Substitutions in a minibinder against a Tistrella acyltransferase

The target is an RTX toxin-activating lysine-acyltransferase from Tistrella. Its site is mostly helical, with contributions from strands and loops.

Target sequence: MTVDENATATTPPADATPAEETVAGTDETRHETENRHETENRHETLAALVGGIALLMAGTPSHRHLSMADLEWLVLPAIARRQIRVFRARGRAAAYASWAFLTEEAEQRLLGAEPRLKPEDWQSGDRAWIIDLIAPRQLFDAALTELRRGPLAGRRVFLRLPAPGGGFETRIFEALPPAGATDSSAA

Starting binder, 90 residues: GDEDIEKVLERFGDEPAREFMRYIREELSDEVLDRLLRRLKEILSGDSSPEAQDLLEELEELKERYYNSPNRKMLYLFIFYIAAEYKRSR

All structures and binding effects here are computed rather than measured, and may be mistaken. Residues belong to the binder unless marked as the target's. The starting design is the current lead until a variant replaces it.

Problem. Claim: the I24R, R65M variant binds better than the current lead. Agree or disagree?

Solution. Disagree; predicted binding is far worse. I24 in helix 2 rests against target M68, and R65 in helix 4 hydrogen-bonds to the target's A58 backbone. The variant cannot be placed reliably. A charge beside methionine may be costly, but either substitution could be responsible.

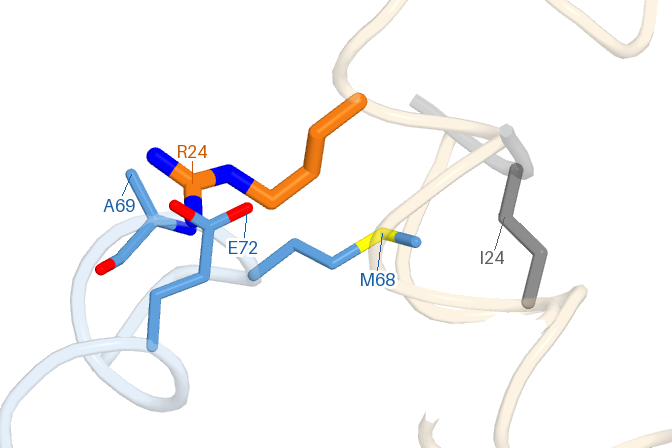
I24R laid onto the earlier pose, with the old side chain gray, the new one orange, and target M68, A69 and E72 blue. Here and below, any dashes link polar atoms that lie close in one sampled model; the description keeps to bonds found in a majority of the models.

Problem. Are E85F and R88T bad news for binding?

Solution. Neither good nor bad, by prediction. In helix 5, F85 trades a salt bridge with target R88 for packing against target G91 and R92. T88 sheds both a like-charge pairing and a backbone hydrogen bond, and the pose shifts. Gains may offset losses. Neither substitution is kept.

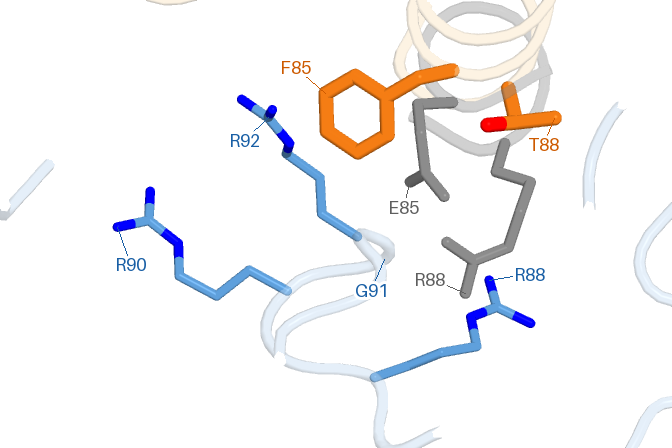
E85F and R88T beside target R88, G91 and R92.

Problem. Do E58S and L62F make this a weaker binder?

Solution. Yes, far weaker in the model. Both original helix 4 residues lie against target L55, and E58 forms a salt bridge with target R92. F62 preserves its contact, whereas the short, neutral S58 loses both interactions, making it the likelier cause.

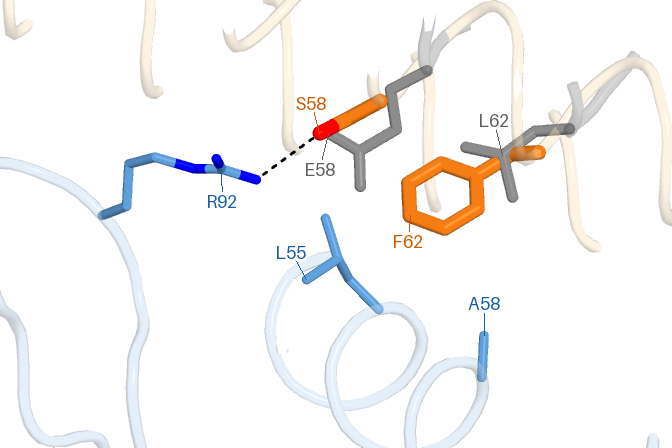
E58S and L62F near target L55, A58 and R92.

Problem. Would you expect R18E and F80L to help the binder engage the target?

Solution. No, predicted engagement is about the same. Position 18 in helix 2 only grazes target L76 with either charge. In helix 5, the smaller L80 loosens contact with target A47, apparently at little cost. The current lead stays.

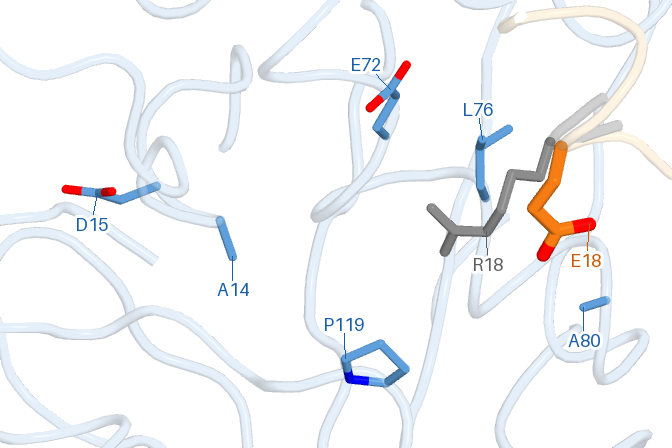
R18E near target L76 and A80.

Problem. Claim: Y81R with E85A makes a better binder. Agree or disagree?

Solution. Disagree; modelled binding is far worse. In a shifted pose, R81 in helix 5 still covers target G51, G52 and L55 but lacks tyrosine's hydrogen bond to the target's A93 backbone. A85 loses the salt bridge to target R88. That loss was tolerated earlier, so suspicion falls on Y81R, which puts a charge on a nonpolar patch.

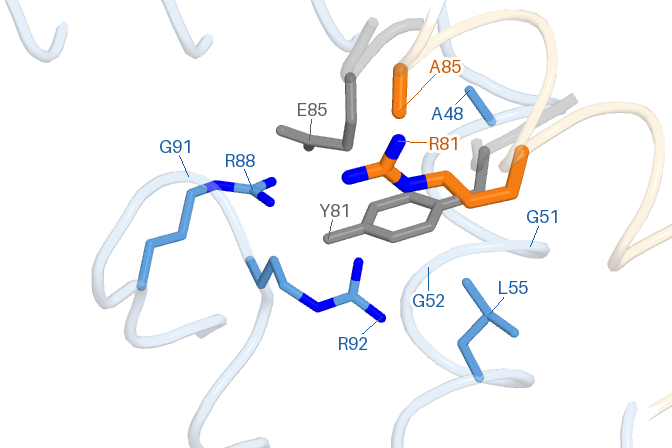
Y81R and E85A near target G51, G52, L55 and R88.

Problem. Is G13Q with E15F bad news for binding?

Solution. Yes, predicted binding worsens. Q13, in a loop, reaches target T45, while position 15 in helix 2 merely brushes target L46 before and after. These contacts do not explain the decline; perhaps the loop needs glycine's flexibility.

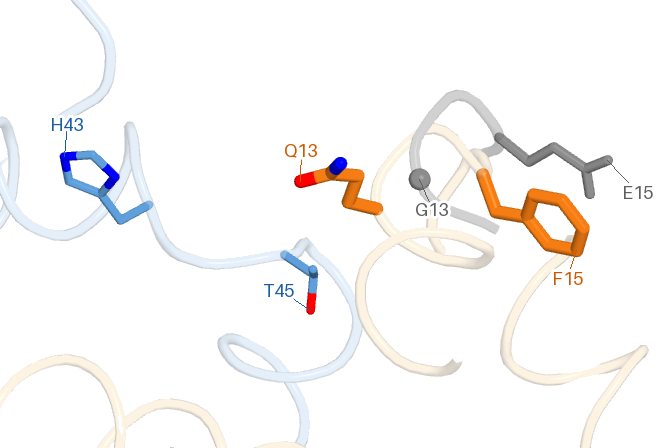
G13Q and E15F near target H43 and T45.

Problem. Do E61R and L77F weaken the binder?

Solution. No, they strengthen predicted binding. L77 in helix 5 contacts target V50 and A54; the larger F77 spans target A47, V50, M68 and L71. The pose shifts, bringing V8 against target R42 and T45, and F12 against target L46. Position 61 in helix 4 has no lasting contact either way, so the ring's fit on this hydrophobic surface is the likelier explanation, though it is not tested alone. This variant becomes the current lead.

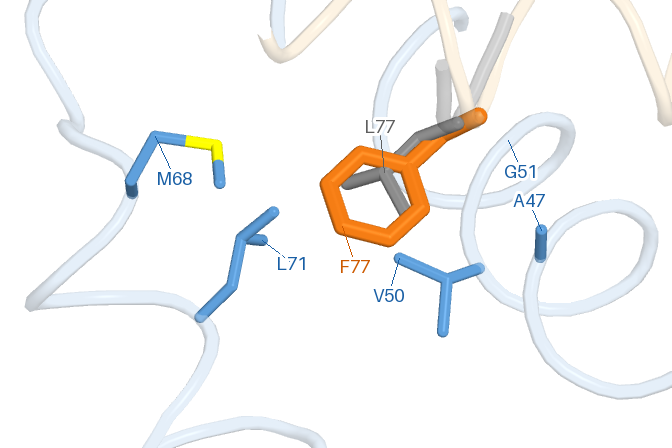
L77F among target A47, V50, M68 and L71, with the old binder laid onto the new pose.

Problem. Would you expect D14Y and Y76Q to help engagement?

Solution. No, they are predicted to hinder it. Y14 in helix 2 exchanges a salt bridge with target R81 for packing against target L76, P77 and P119. Q76 in helix 5 loses target A47, and the pose shifts. Either loss could outweigh the new packing.

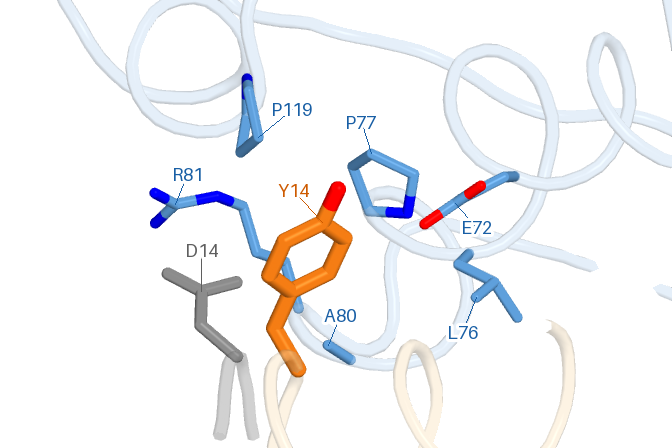
D14Y near target L76, P77, R81 and P119.

Problem. Claim: the R18Y, M21L variant outdoes the current lead. Agree or disagree?

Solution. Disagree; computed binding is far worse. In helix 2, Y18 gains target L76 and A80, while L21 keeps target E72 and L76 but loses target M68. As the pose shifts, V8 and F12 also lose contacts. Leucine may lack methionine's reach, or tyrosine may displace the helix.

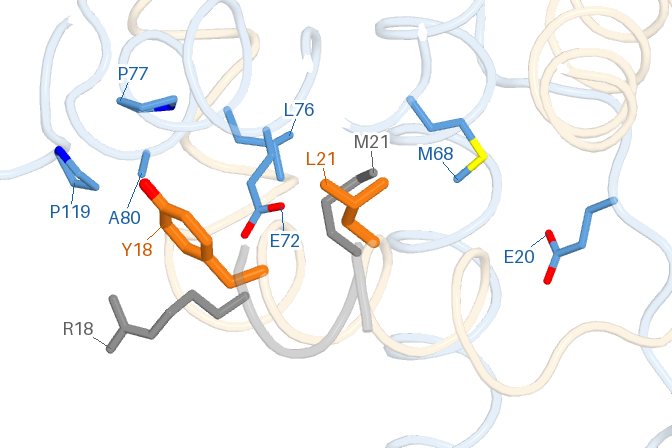
R18Y and M21L near target M68, E72, L76 and A80.

Problem. Are the binder substitutions L55W and K87E bad news?

Solution. No, good news: predicted binding improves. Neither original residue holds a contact with the target. Now W55 in helix 4 lies against target R92, and E87 in helix 5 meets target T8; I5 also gains target L49. Aromatic rings pair well with arginine, but either substitution could supply the benefit. Both join the current lead.

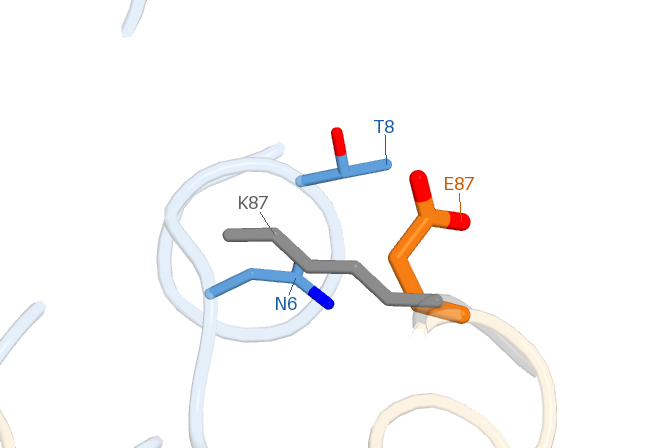
K87E beside target N6 and T8.

Problem. Does N71S with F77K make a weaker binder?

Solution. Yes, far weaker by prediction. N71, in a loop, touches target S67 and hydrogen-bonds to the target's M68 backbone, while F77 occupies the neighboring hydrophobic surface. No dependable pose emerges for the variant. Burying lysine's charge is a plausible cause, as is shortening the loop side chain.

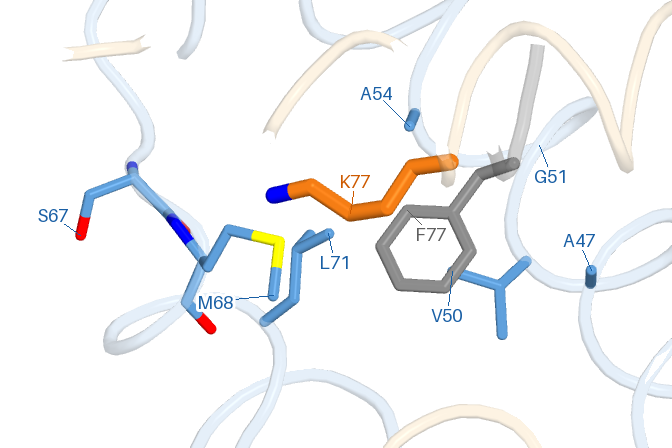
F77K laid onto the earlier pose, among target A47, V50, M68 and L71.

Problem. Should G1Q and E6R help engagement?

Solution. No, modelled engagement seems unaffected. The terminal residue forms no stable contact in either version, and R6 in helix 1 gives up only a glancing touch on target R82. Neither is kept.

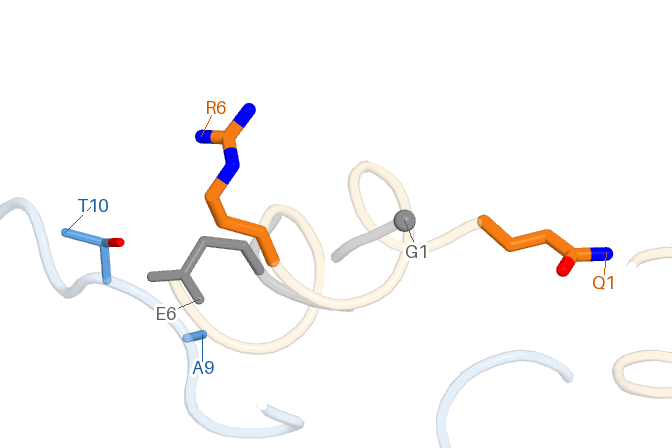
G1Q and E6R with target A9 and T10, the old binder laid onto the new pose.

Problem. Claim: I24D with M74Q improves binding. Agree or disagree?

Solution. Disagree; predicted binding is far worse, and the pose is different. D24 loses target M68. Q74 in helix 5 gains hydrogen bonds to the target's L66 and M68 backbone but loses target L71. Polar side chains seem poor replacements for hydrophobic packing here, although the two effects cannot be separated.

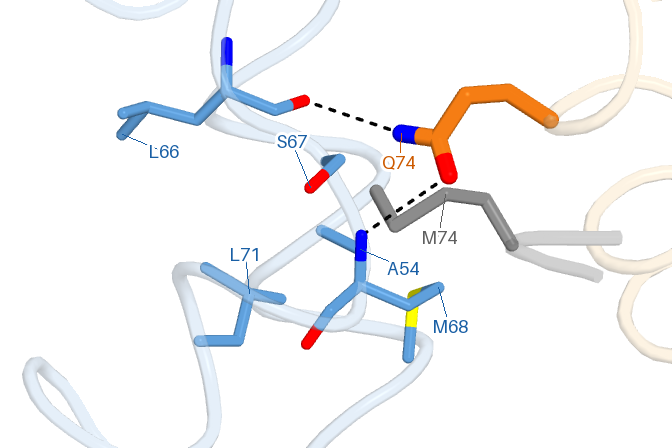
M74Q near target L66, S67, M68 and L71.

Problem. Is E6Q with Y23E bad news for binding?

Solution. No, computed binding is about equal. Q6 loses a faint contact with target R82, and E23 in helix 2 only skims target H43, where tyrosine packed. The pose shifts, but both contacts look dispensable. The current lead stays.

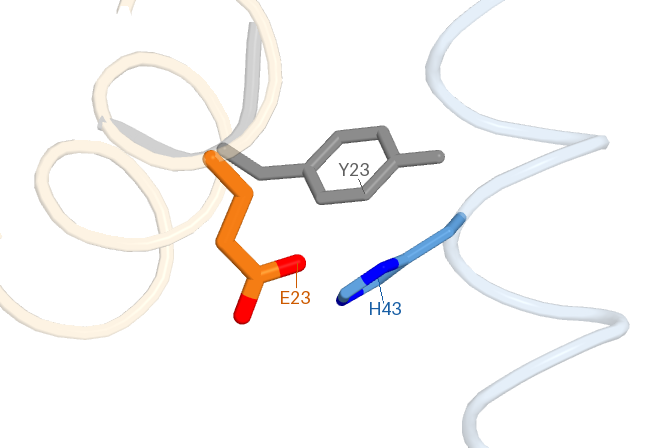
Y23E beside target H43, with the old binder laid onto the new pose.

Problem. Do D2N and R88I weaken the binder?

Solution. No, it is roughly equivalent in the model. Position 2 in helix 1 stays off the interface. I88 removes a positive charge near target R88 but also most of the packing there, effects that may cancel. Neither is kept.

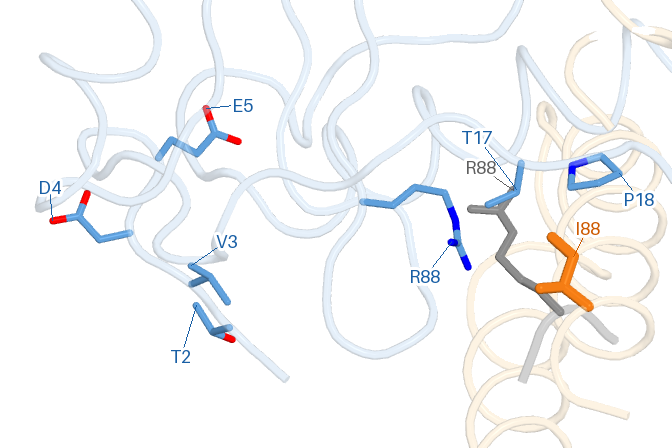
R88I near target D4, E5 and R88.

Problem. Would you expect F80I and R88K to help engagement?

Solution. No, predicted engagement is much the same, despite a shifted pose. I80 covers target E44, A47 and A48 as phenylalanine does, suggesting that a ring is unnecessary. K88 retains the positive charge beside target R88. The current lead stays.

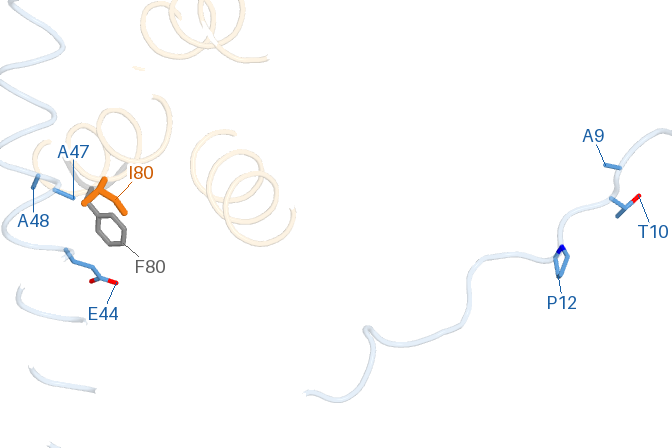
F80I against target E44, A47 and A48.

Problem. Claim: I24L with R88K makes a better binder. Agree or disagree?

Solution. Disagree; predicted binding is about equal. The pose shifts, but L24 preserves the hydrophobic contact with target M68, which may be what this position requires. K88 again leaves like charges together. Neither is kept.

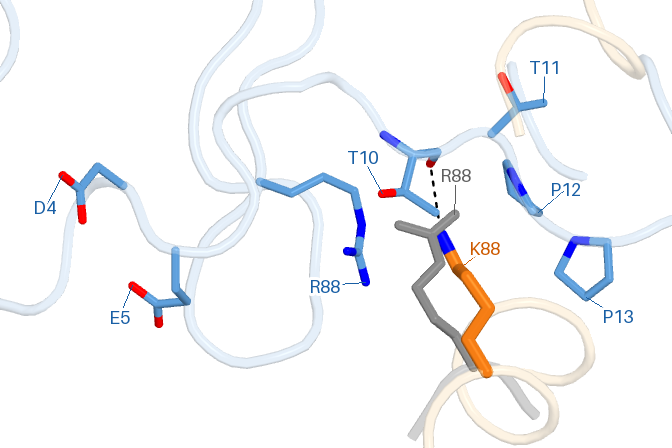
R88K near target D4, E5 and R88.

Problem. Are Y81Q and E85W bad news for binding?

Solution. Yes, predicted binding is far worse. In a different pose, Q81 still touches target G51, G52 and L55 but loses target A48, and its hydrogen bond goes to the target's backbone at G52 instead of A93. W85 loses the salt bridge to target R88. Since a variant with F85 was tolerated, the missing tyrosine is again the stronger suspect.

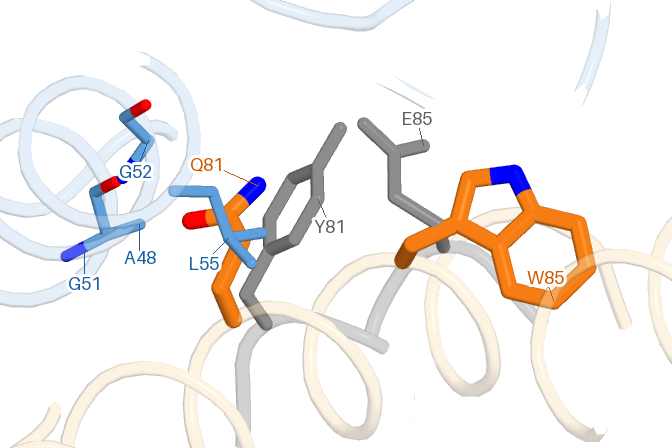
Y81Q and E85W with target A48, G51, G52 and L55, the old binder laid onto the new pose.

The best design carries L55W, E61R, L77F and K87E, and is predicted to bind far better than the start, with a confidently modelled interface.

Final sequence: GDEDIEKVLERFGDEPAREFMRYIREELSDEVLDRLLRRLKEILSGDSSPEAQDWLEELERLKERYYNSPNRKMLYFFIFYIAAEYERSR

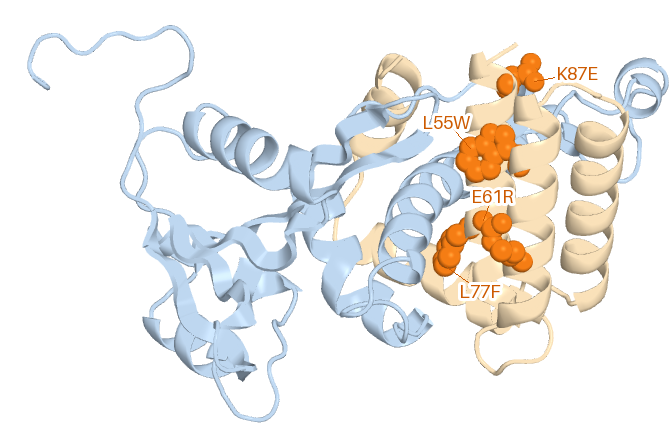
The final complex, with the target pale blue, the binder pale orange, and side chains that differ from the start as orange spheres.

The predictions favor a hydrophobic core on the target's helices, though paired substitutions make each position's role an inference. They favor aromatic F77 against target A47, V50, M68 and L71, and Y81 over target G51 and G52 with a hydrogen bond to the target's A93 backbone. Around target M68, they favor M21, M74, and isoleucine or leucine at 24.

At the edges, they favor acidic D14 and E58 facing target R81 and R92, and W55 together with E87. Position 80 accepts smaller hydrophobic residues, while 6, 23 and 88 tolerate varied chemistry. They argue against putting charged or small polar side chains in the core, or giving up the salt bridges at 14 and 58.